Nanobody recognition of a bacterial integron cassette protein

Target, a bacterial integron cassette protein: MKLSRHGKGTLSASVENITPFGIWILIGNEEYFLSYKDFPMFLNKPIKNILNVKQLNYNHLYWPDMDVDLELDSIKNPQKYPLIAV

Starting nanobody, numbered sequentially along the chain: QWQLVESGGGLVQAGGSLRLSCTASGFTFSSLDFGWYRQTAGNEREWVAFITIIGLTAYADSVKGRFTISRDNAKNTVYLQMNSLKPEDTAVYYCAAIDLGGPGPVDATIYWGQGTPVTVSS

Predicted complex (target, then binder):
């Protein structure tokens, strides 16, 4: 299948599991755990909002109901030095 | 037929500024989210900035405080104001129109522009 500059791109990400300590996300064939400690924006949020995730680009996940944007690198390396100090 | 046309790229010295524009046609502009993405040779296209239909904005960590995304619905145009440019900002910059596809488990549709090159020299 050929994608053009006028073509549509479709990426997939899904929230696989919501636990008391964080959420599990499948991106492609890889699973990632997003703890509420590292990702407090998901703590105490409606389940339907957490489940509604869009992958807009290889490195961009978006939750429309929560206005949360995450980079894939932040998910892969939550202890990397983000602009948020420890 | 829809079209996204980026402009404003070019060569600039480190510390300088550029303003990118993306003019959209063939869309209902006010009903779409928009983003700026960038790509260097051999790498995946990476997210830079995002703006919602109601004007909420978000930025990649590498550009926060230096770049500003904005939209003008009357002109069907999205802007990226890039300040304090660094050599690491050198890339082809792409505008994206984003149709989230409504609520629930519906995949988003991304419409890509052709890109505008930006080179930041030291």
């Amino acid at each position: 299948m050929k994608l053009s500059r006028h073509g549509k791109g479709t990426l997939s990400a899904s929230v696989e599991n919501i636990t008391p300590f964080g959420i599990w996300i499948l991106i492609g064939n890889e699973e990632y755990f997003l703890s509420y400690k590292d990702f407090p924006m998901f703590l105490n949020k409606p389940i339907k909002n957490i489940l509604n995730v869009k992958q807009l680009n290889y490195n961009h996940l978006y939750w429309p109901d929560m206005d949360v944007d995450l980079e894939l690198d932040s998910i892969k390396n939550p202890q990397k030095y983000p602009l948020i100090a420890v | 037929q829809w079209q996204l046309v980026e402009s404003g790229g070019g060569l600039v010295q480190a510390g300088g500024s550029l303003r990118l524009s993306c003019t959209a046609s063939g869309f209902t502009f006010s009903s779409l989210d928009f983003g700026w993405y960038r790509q260097t040779a051999g790498n995946e296209r990476e997210w830079v900035a995002f703006i919602t239909i109601i004007g909420l904005t978000a930025y990649a960590d590498s550009v926060k405080g230096r770049f500003t995304i904005s939209r003008d619905n009357a002109k069907n145009t999205v802007y990226l104001q890039m300040n304090s440019l660094k050599p690491e900002d050198t890339a082809v910059y792409y505008c994206a129109a984003i149709d989230l596809g409504g609520p629930g488990p519906v995949d988003a549709t991304i419409y890509w522009g052709q890109g505008t090159p930006v080179t930041v020299s030291s």

No measurements underlie the structures or binding outcomes described here; all are computed predictions.

1. L56→V, in the nanobody's CDR2, is expected to bind about as well as the starting design, which remains the incumbent. Leucine and valine both rest against target D67. Neither can hydrogen-bond to a carboxylate through its side chain, and the shorter residue appears to supply whatever this nonpolar contact offers.

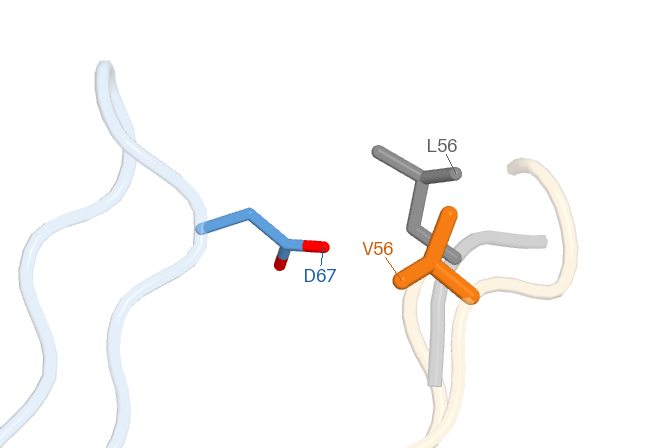
L56→V beside target D67, with the old side chain in gray, the new one in orange and the target in blue. Throughout, dashed lines are the polar contacts of just the one model drawn; some don't hold up in repeat predictions, and the text doesn't count them.

2. Y111→R, in CDR3, is expected to give a much weaker binder and is discarded. The tyrosine lies against target K8, whereas the arginine variant cannot be placed reliably on the target. An aromatic ring suits both the methylene groups and the positive charge of lysine, so replacing it with another cation plausibly trades a favorable contact for repulsion.

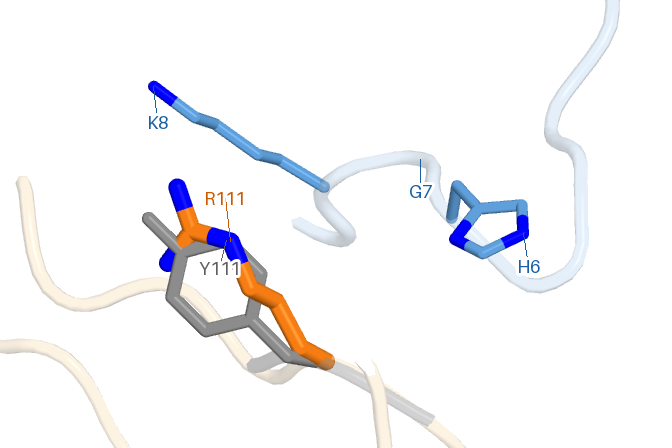
Y111→R laid onto the incumbent's pose, with target H6, G7 and K8.

3. With V106→A, also in CDR3, the nanobody is expected to be a far weaker binder, and valine stays. V106 makes a backbone hydrogen bond with target K54. Alanine has the same backbone groups, yet no dependable binding mode emerges. The contact alone does not explain this; the branched side chain may help hold the loop in the shape that the bond requires.

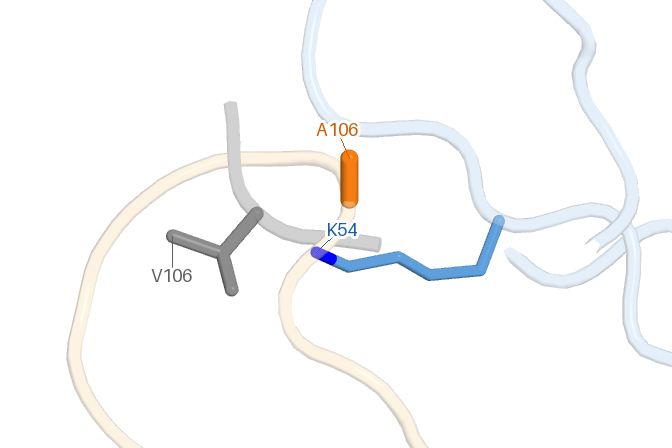
V106→A superimposed on the incumbent's pose, near target K54.

4. The CDR3 substitution G104→F is expected to make a much weaker binder, leaving the incumbent in place. G104 also hydrogen-bonds through its backbone to target K54, and with phenylalanine the arrangement of the complex becomes uncertain. Glycine can adopt backbone angles that are costly for other residues, and the loop may need that freedom here.

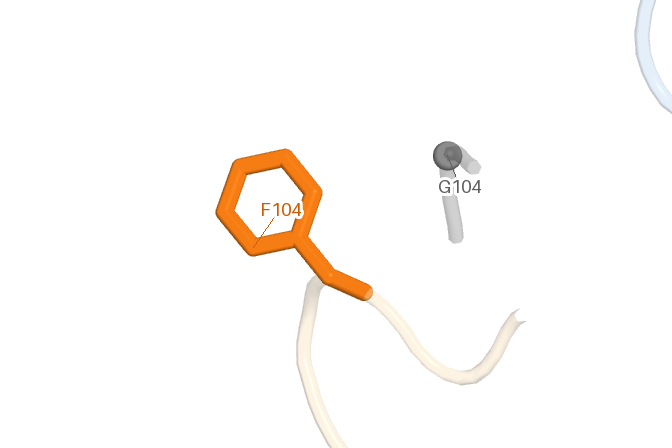
G104→F laid onto the incumbent's pose, with no target residue close enough to be drawn.

5. A far weaker binder is expected from P103→G, which is set aside. This CDR3 proline has no persistent contact with the target, but the glycine variant lacks a convincing docked position. The effect is therefore probably indirect: the proline ring restricts the backbone and may help present the neighboring G104 to target K54.

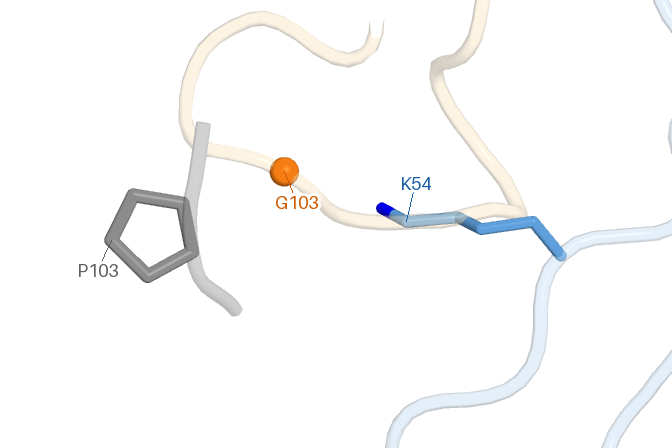
P103→G overlaid on the incumbent's pose, with target K54.

6. T109→S, in CDR3, is expected to be a much weaker binder, so threonine is retained. T109 sits against target K8, while the serine variant's placement is too uncertain to assign contacts. Serine keeps the hydroxyl and loses only a methyl group. That group may matter for packing or for local backbone shape, although the contact scarcely accounts for so large an effect.

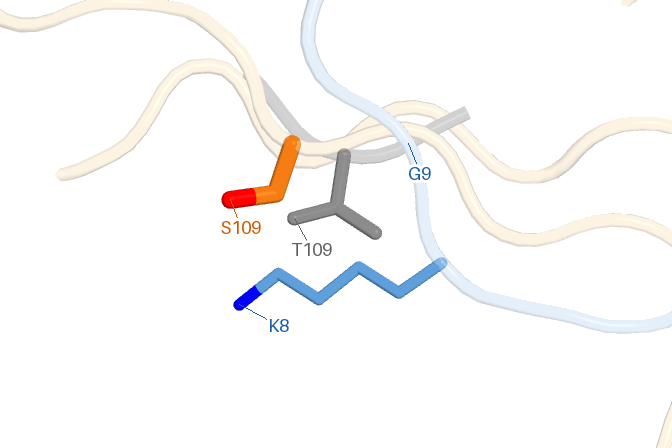
T109→S beside target K8 and G9.

7. The variant carrying L100→F in CDR3 is expected to be a far weaker binder and is dropped. L100 does double duty, nestling against target Y62 and P64 while its backbone hydrogen-bonds to target K54. Phenylalanine yields no reliable complex. It is also hydrophobic, but its flat, rigid ring may fit poorly in a space suited to a branched aliphatic group.

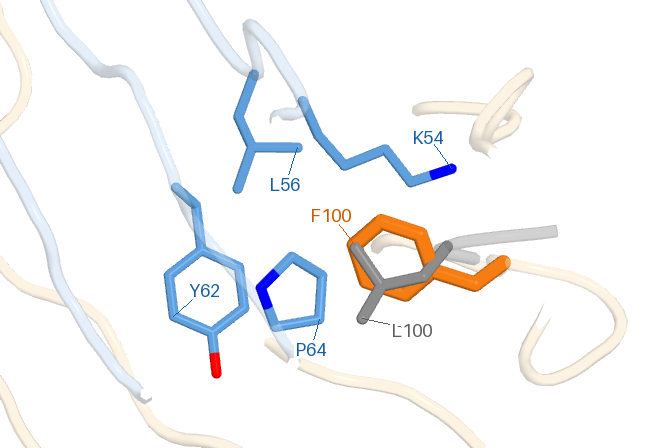
L100→F laid onto the incumbent's pose, among target K54, L56, Y62 and P64.

8. At the same position, L100→W is expected to give a much weaker binder, and leucine remains. No credible binding mode replaces the one in which leucine meets target Y62 and P64. The indole offers more nonpolar surface, but surface helps only where it can be accommodated, and its bulk could displace the backbone from target K54.

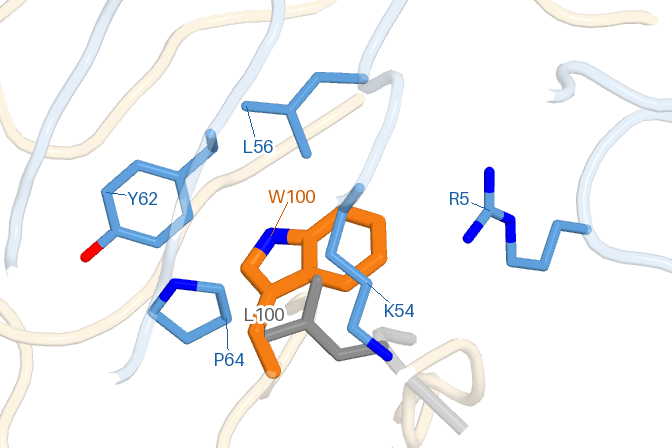
L100→W with target R5, K54, L56, Y62 and P64.

9. F50→H, in CDR2, is expected to be a much stronger binder and becomes the incumbent. Phenylalanine contacts target L56, H60 and Y62. Histidine keeps the contacts with H60 and Y62, gives up target L56, and now both touches and hydrogen-bonds to target D69. The likely advantage is that imidazole preserves a flat ring beside the target's aromatic residues while offering a donor to the nearby carboxylate, which phenylalanine cannot do.

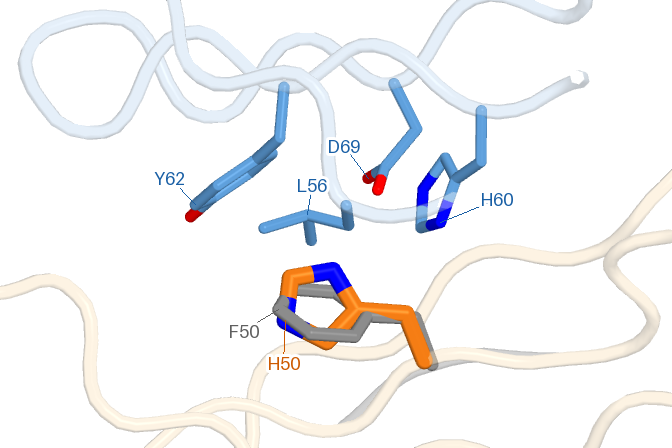
F50→H among target L56, H60, Y62 and D69.

10. Added to the new incumbent, D107→N in CDR3 is expected to leave binding about the same and is not carried forward. Aspartate lies against target T10, whereas asparagine only grazes target K54. The backbone hydrogen bond from nanobody G104 to K54 also disappears. Neither the charge at 107 nor that particular bond seems indispensable in this setting.

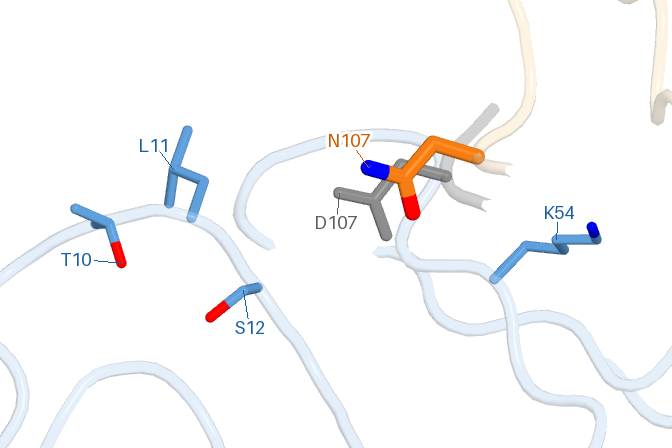
D107→N with target T10, L11, S12 and K54.

11. With I110→V, in CDR3, the nanobody is expected to be a stronger binder, and the incumbent now carries F50→H/I110→V. Isoleucine contacts target L56 and forms a backbone-to-backbone hydrogen bond with target G9. Valine keeps the L56 contact but loses the bond, and the nanobody shifts on the target. The smaller side chain may allow the interface as a whole to settle better, since the local contacts alone do not explain the gain.

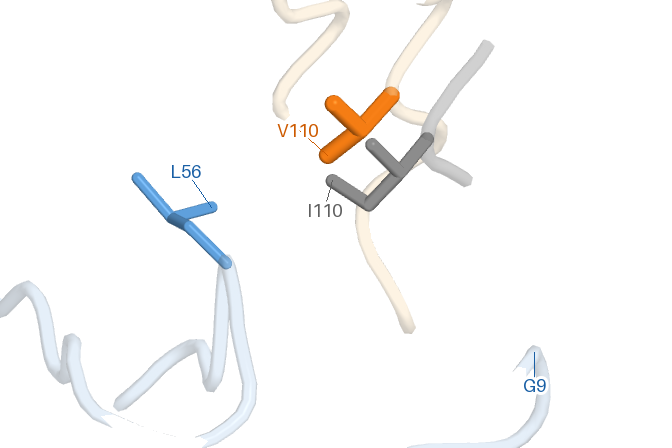
I110→V beside target G9 and L56.

12. I98→L, in CDR3, is expected to be a weaker binder than this incumbent and is not kept. Isoleucine is seated against target L56, which leucine only brushes. The two side chains are isomers, so the loss probably reflects shape: moving the branch one carbon outward appears to draw nonpolar surface away from the target leucine.

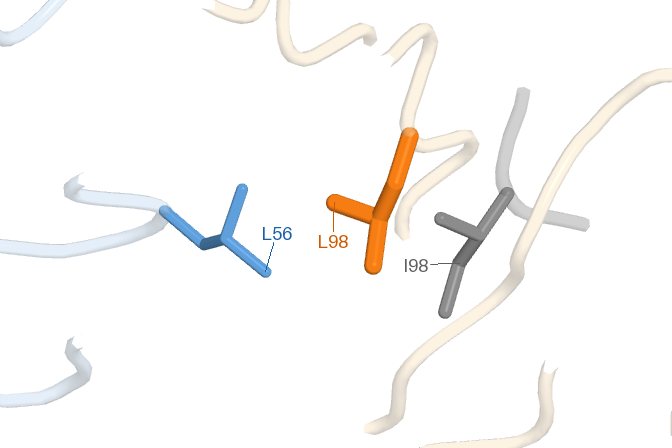
I98→L next to target L56.

13. G104→K is expected to yield a far weaker binder, so glycine stays. In the incumbent, the G104 backbone hydrogen-bonds to target K54; with lysine, no trustworthy pose is found. Repulsion between the lysines could contribute, but uncharged phenylalanine also fares badly in trial 4, making the loss of glycine's conformational freedom the more general explanation.

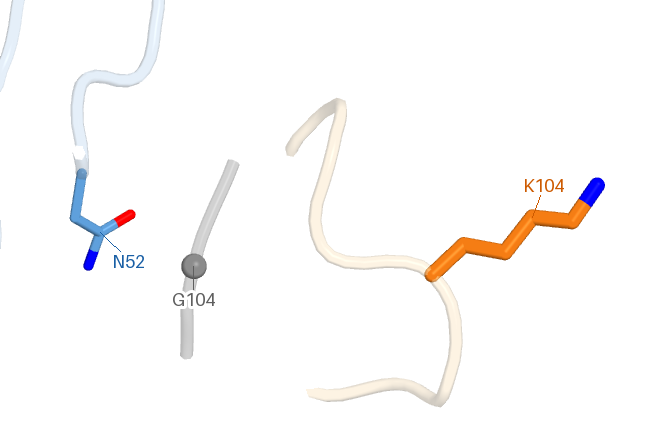
G104→K superimposed on the incumbent's pose, near target N52.

14. A much weaker binder is expected from G104→Y, and the incumbent stands. Glycine's backbone contact with target K54 gives way to an ill-defined complex. Nonpolar, charged and polar aromatic replacements now share one outcome. Because trial 10 loses the G104 hydrogen bond at little cost, the requirement seems to concern the shape of the loop more than that bond itself.

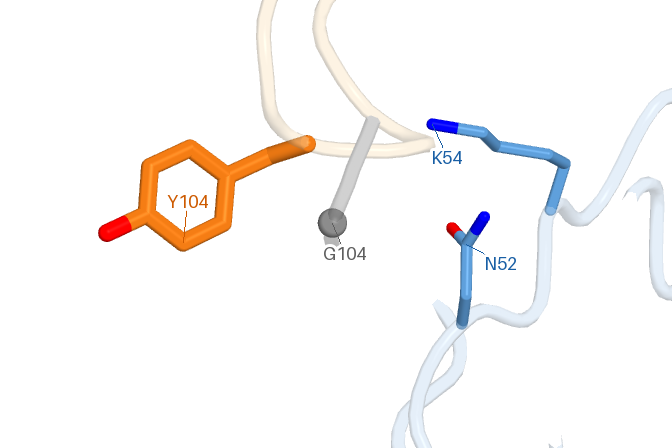
G104→Y overlaid on the incumbent's pose, with target N52 and K54.

15. L100→F, now made on the F50→H/I110→V background, is expected to be a far weaker binder and is again discarded. The incumbent's leucine still meets target Y62 and P64 and bonds through its backbone to target K54, while phenylalanine again prevents a reliable placement. The changes elsewhere apparently create no room for a ring at this position.

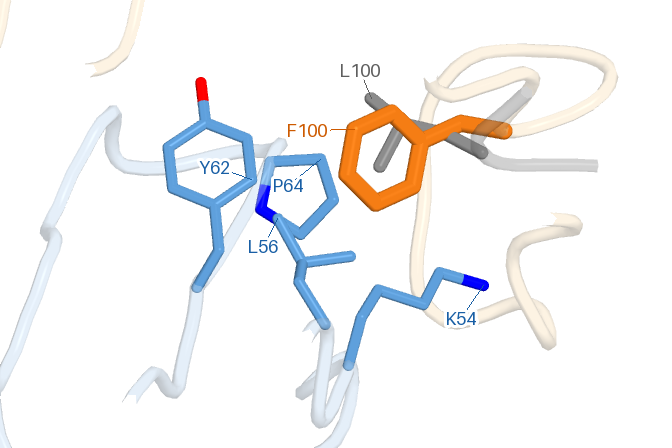
L100→F laid onto the incumbent's pose, with target K54, L56, Y62 and P64.

16. The CDR3 substitution A108→Y is expected to produce a much weaker binder, so alanine is kept. A108 lies against target K54, the same lysine that the loop's backbone engages, and the tyrosine variant has no well-defined bound position. A phenol ring in place of a methyl group probably crowds this closely fitted region.

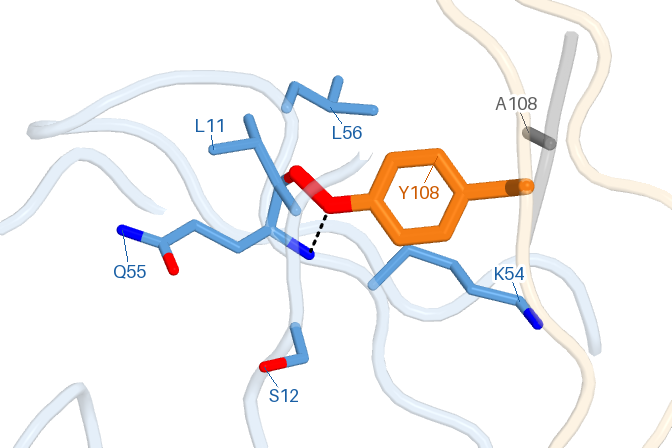
A108→Y among target L11, S12, K54, Q55 and L56.

17. With L56→G in CDR2, the nanobody is expected to be neither a clearly stronger nor a clearly weaker binder, and the incumbent is unchanged. Leucine touches target D67, whereas glycine makes no lasting contact. Together with the valine of trial 1, this suggests that the side chain contributes little, even though it sits at the interface.

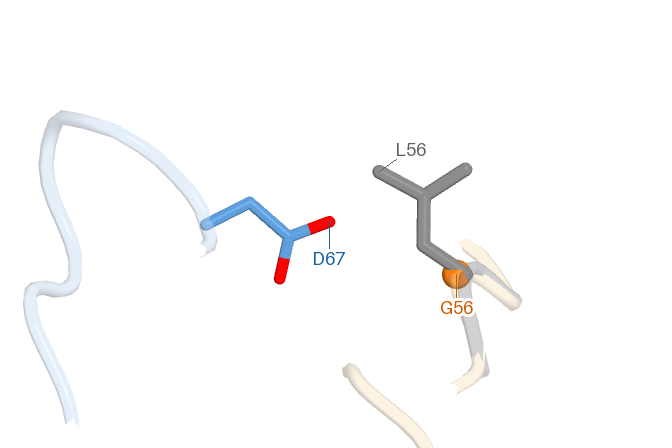
Nanobody L56→G beside target D67.

18. L100→Q is expected to be a much weaker binder and is set aside. Leucine's fit against target Y62 and P64 is replaced by an uncertain binding mode. Glutamine is fairly close to leucine in size, but its amide is costly to bury without hydrogen-bond partners. Read alongside the aromatic substitutions, this implies that the position needs both nonpolar character and a suitable shape.

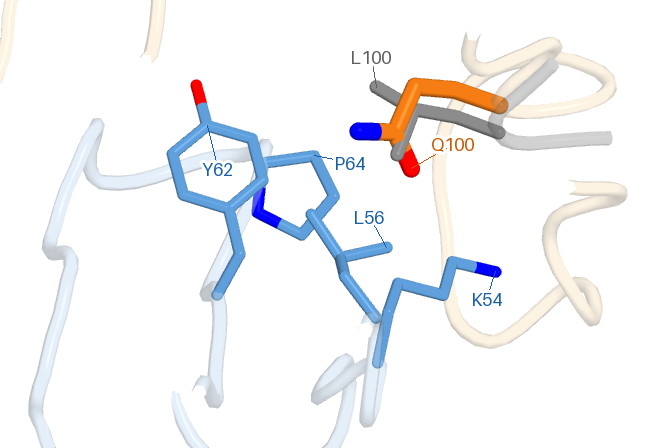
L100→Q superimposed on the incumbent's pose, among target K54, L56, Y62 and P64.

19. From P103→D a far weaker binder is expected, and proline remains. In the incumbent, P103 makes only glancing contact with target N52; the aspartate variant cannot be docked with any certainty. Glycine and aspartate differ greatly in chemistry but both lack the ring, which again points to a role for proline in shaping CDR3.

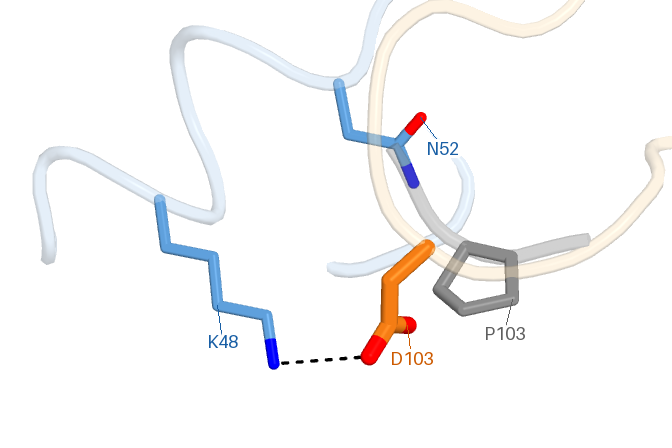
P103→D near target K48 and N52.

The best design overall carries F50→H/I110→V. It is expected to be a much stronger binder than the starting nanobody, and its interface is predicted with confidence.

Final nanobody: QWQLVESGGGLVQAGGSLRLSCTASGFTFSSLDFGWYRQTAGNEREWVAHITIIGLTAYADSVKGRFTISRDNAKNTVYLQMNSLKPEDTAVYYCAAIDLGGPGPVDATVYWGQGTPVTVSS

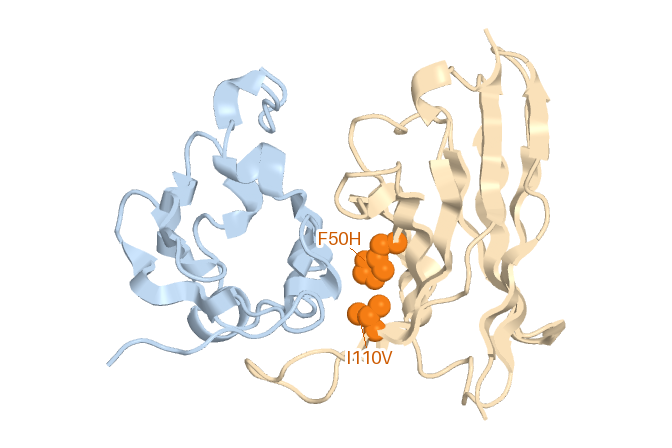
The whole final complex, with the target in pale blue, the nanobody in pale orange and the side chains of H50 and V110 as orange spheres.

The predictions favor a binder that meets target H60, Y62 and D69 with rings, including a hydrogen-bond donor at position 50, where histidine does much better than phenylalanine. Framework residues complete this surface: nanobody Y37 hydrogen-bonds to target H60, nanobody W47 lies against target H60, D69 and E71, and the backbones of nanobody R45 and D61 bond to target N57 and E71, respectively. No trial tests these framework contacts.

In CDR3, the predictions favor closely fitted aliphatic side chains: I98 and V110 against target L56, and L100 against target Y62 and P64. They also favor preserving the loop that engages target K54 through the backbones of nanobody L100, G102, G104 and V106, with proline at 103, glycine at 104, valine at 106 and a small alanine at 108. Nanobody T109 and Y111 are best retained on the evidence of the starting design, although their contacts with target K8 do not appear in the final interface.

The substitutions to avoid are aromatic residues or glutamine at 100, bulky residues at 104 or 108, loss of proline at 103 and arginine at 111. Even the conservative I98→L, V106→A and T109→S are predicted to weaken binding. The predictions allow more latitude at nanobody position 56, which accepts valine or glycine, and at 107, which accepts asparagine.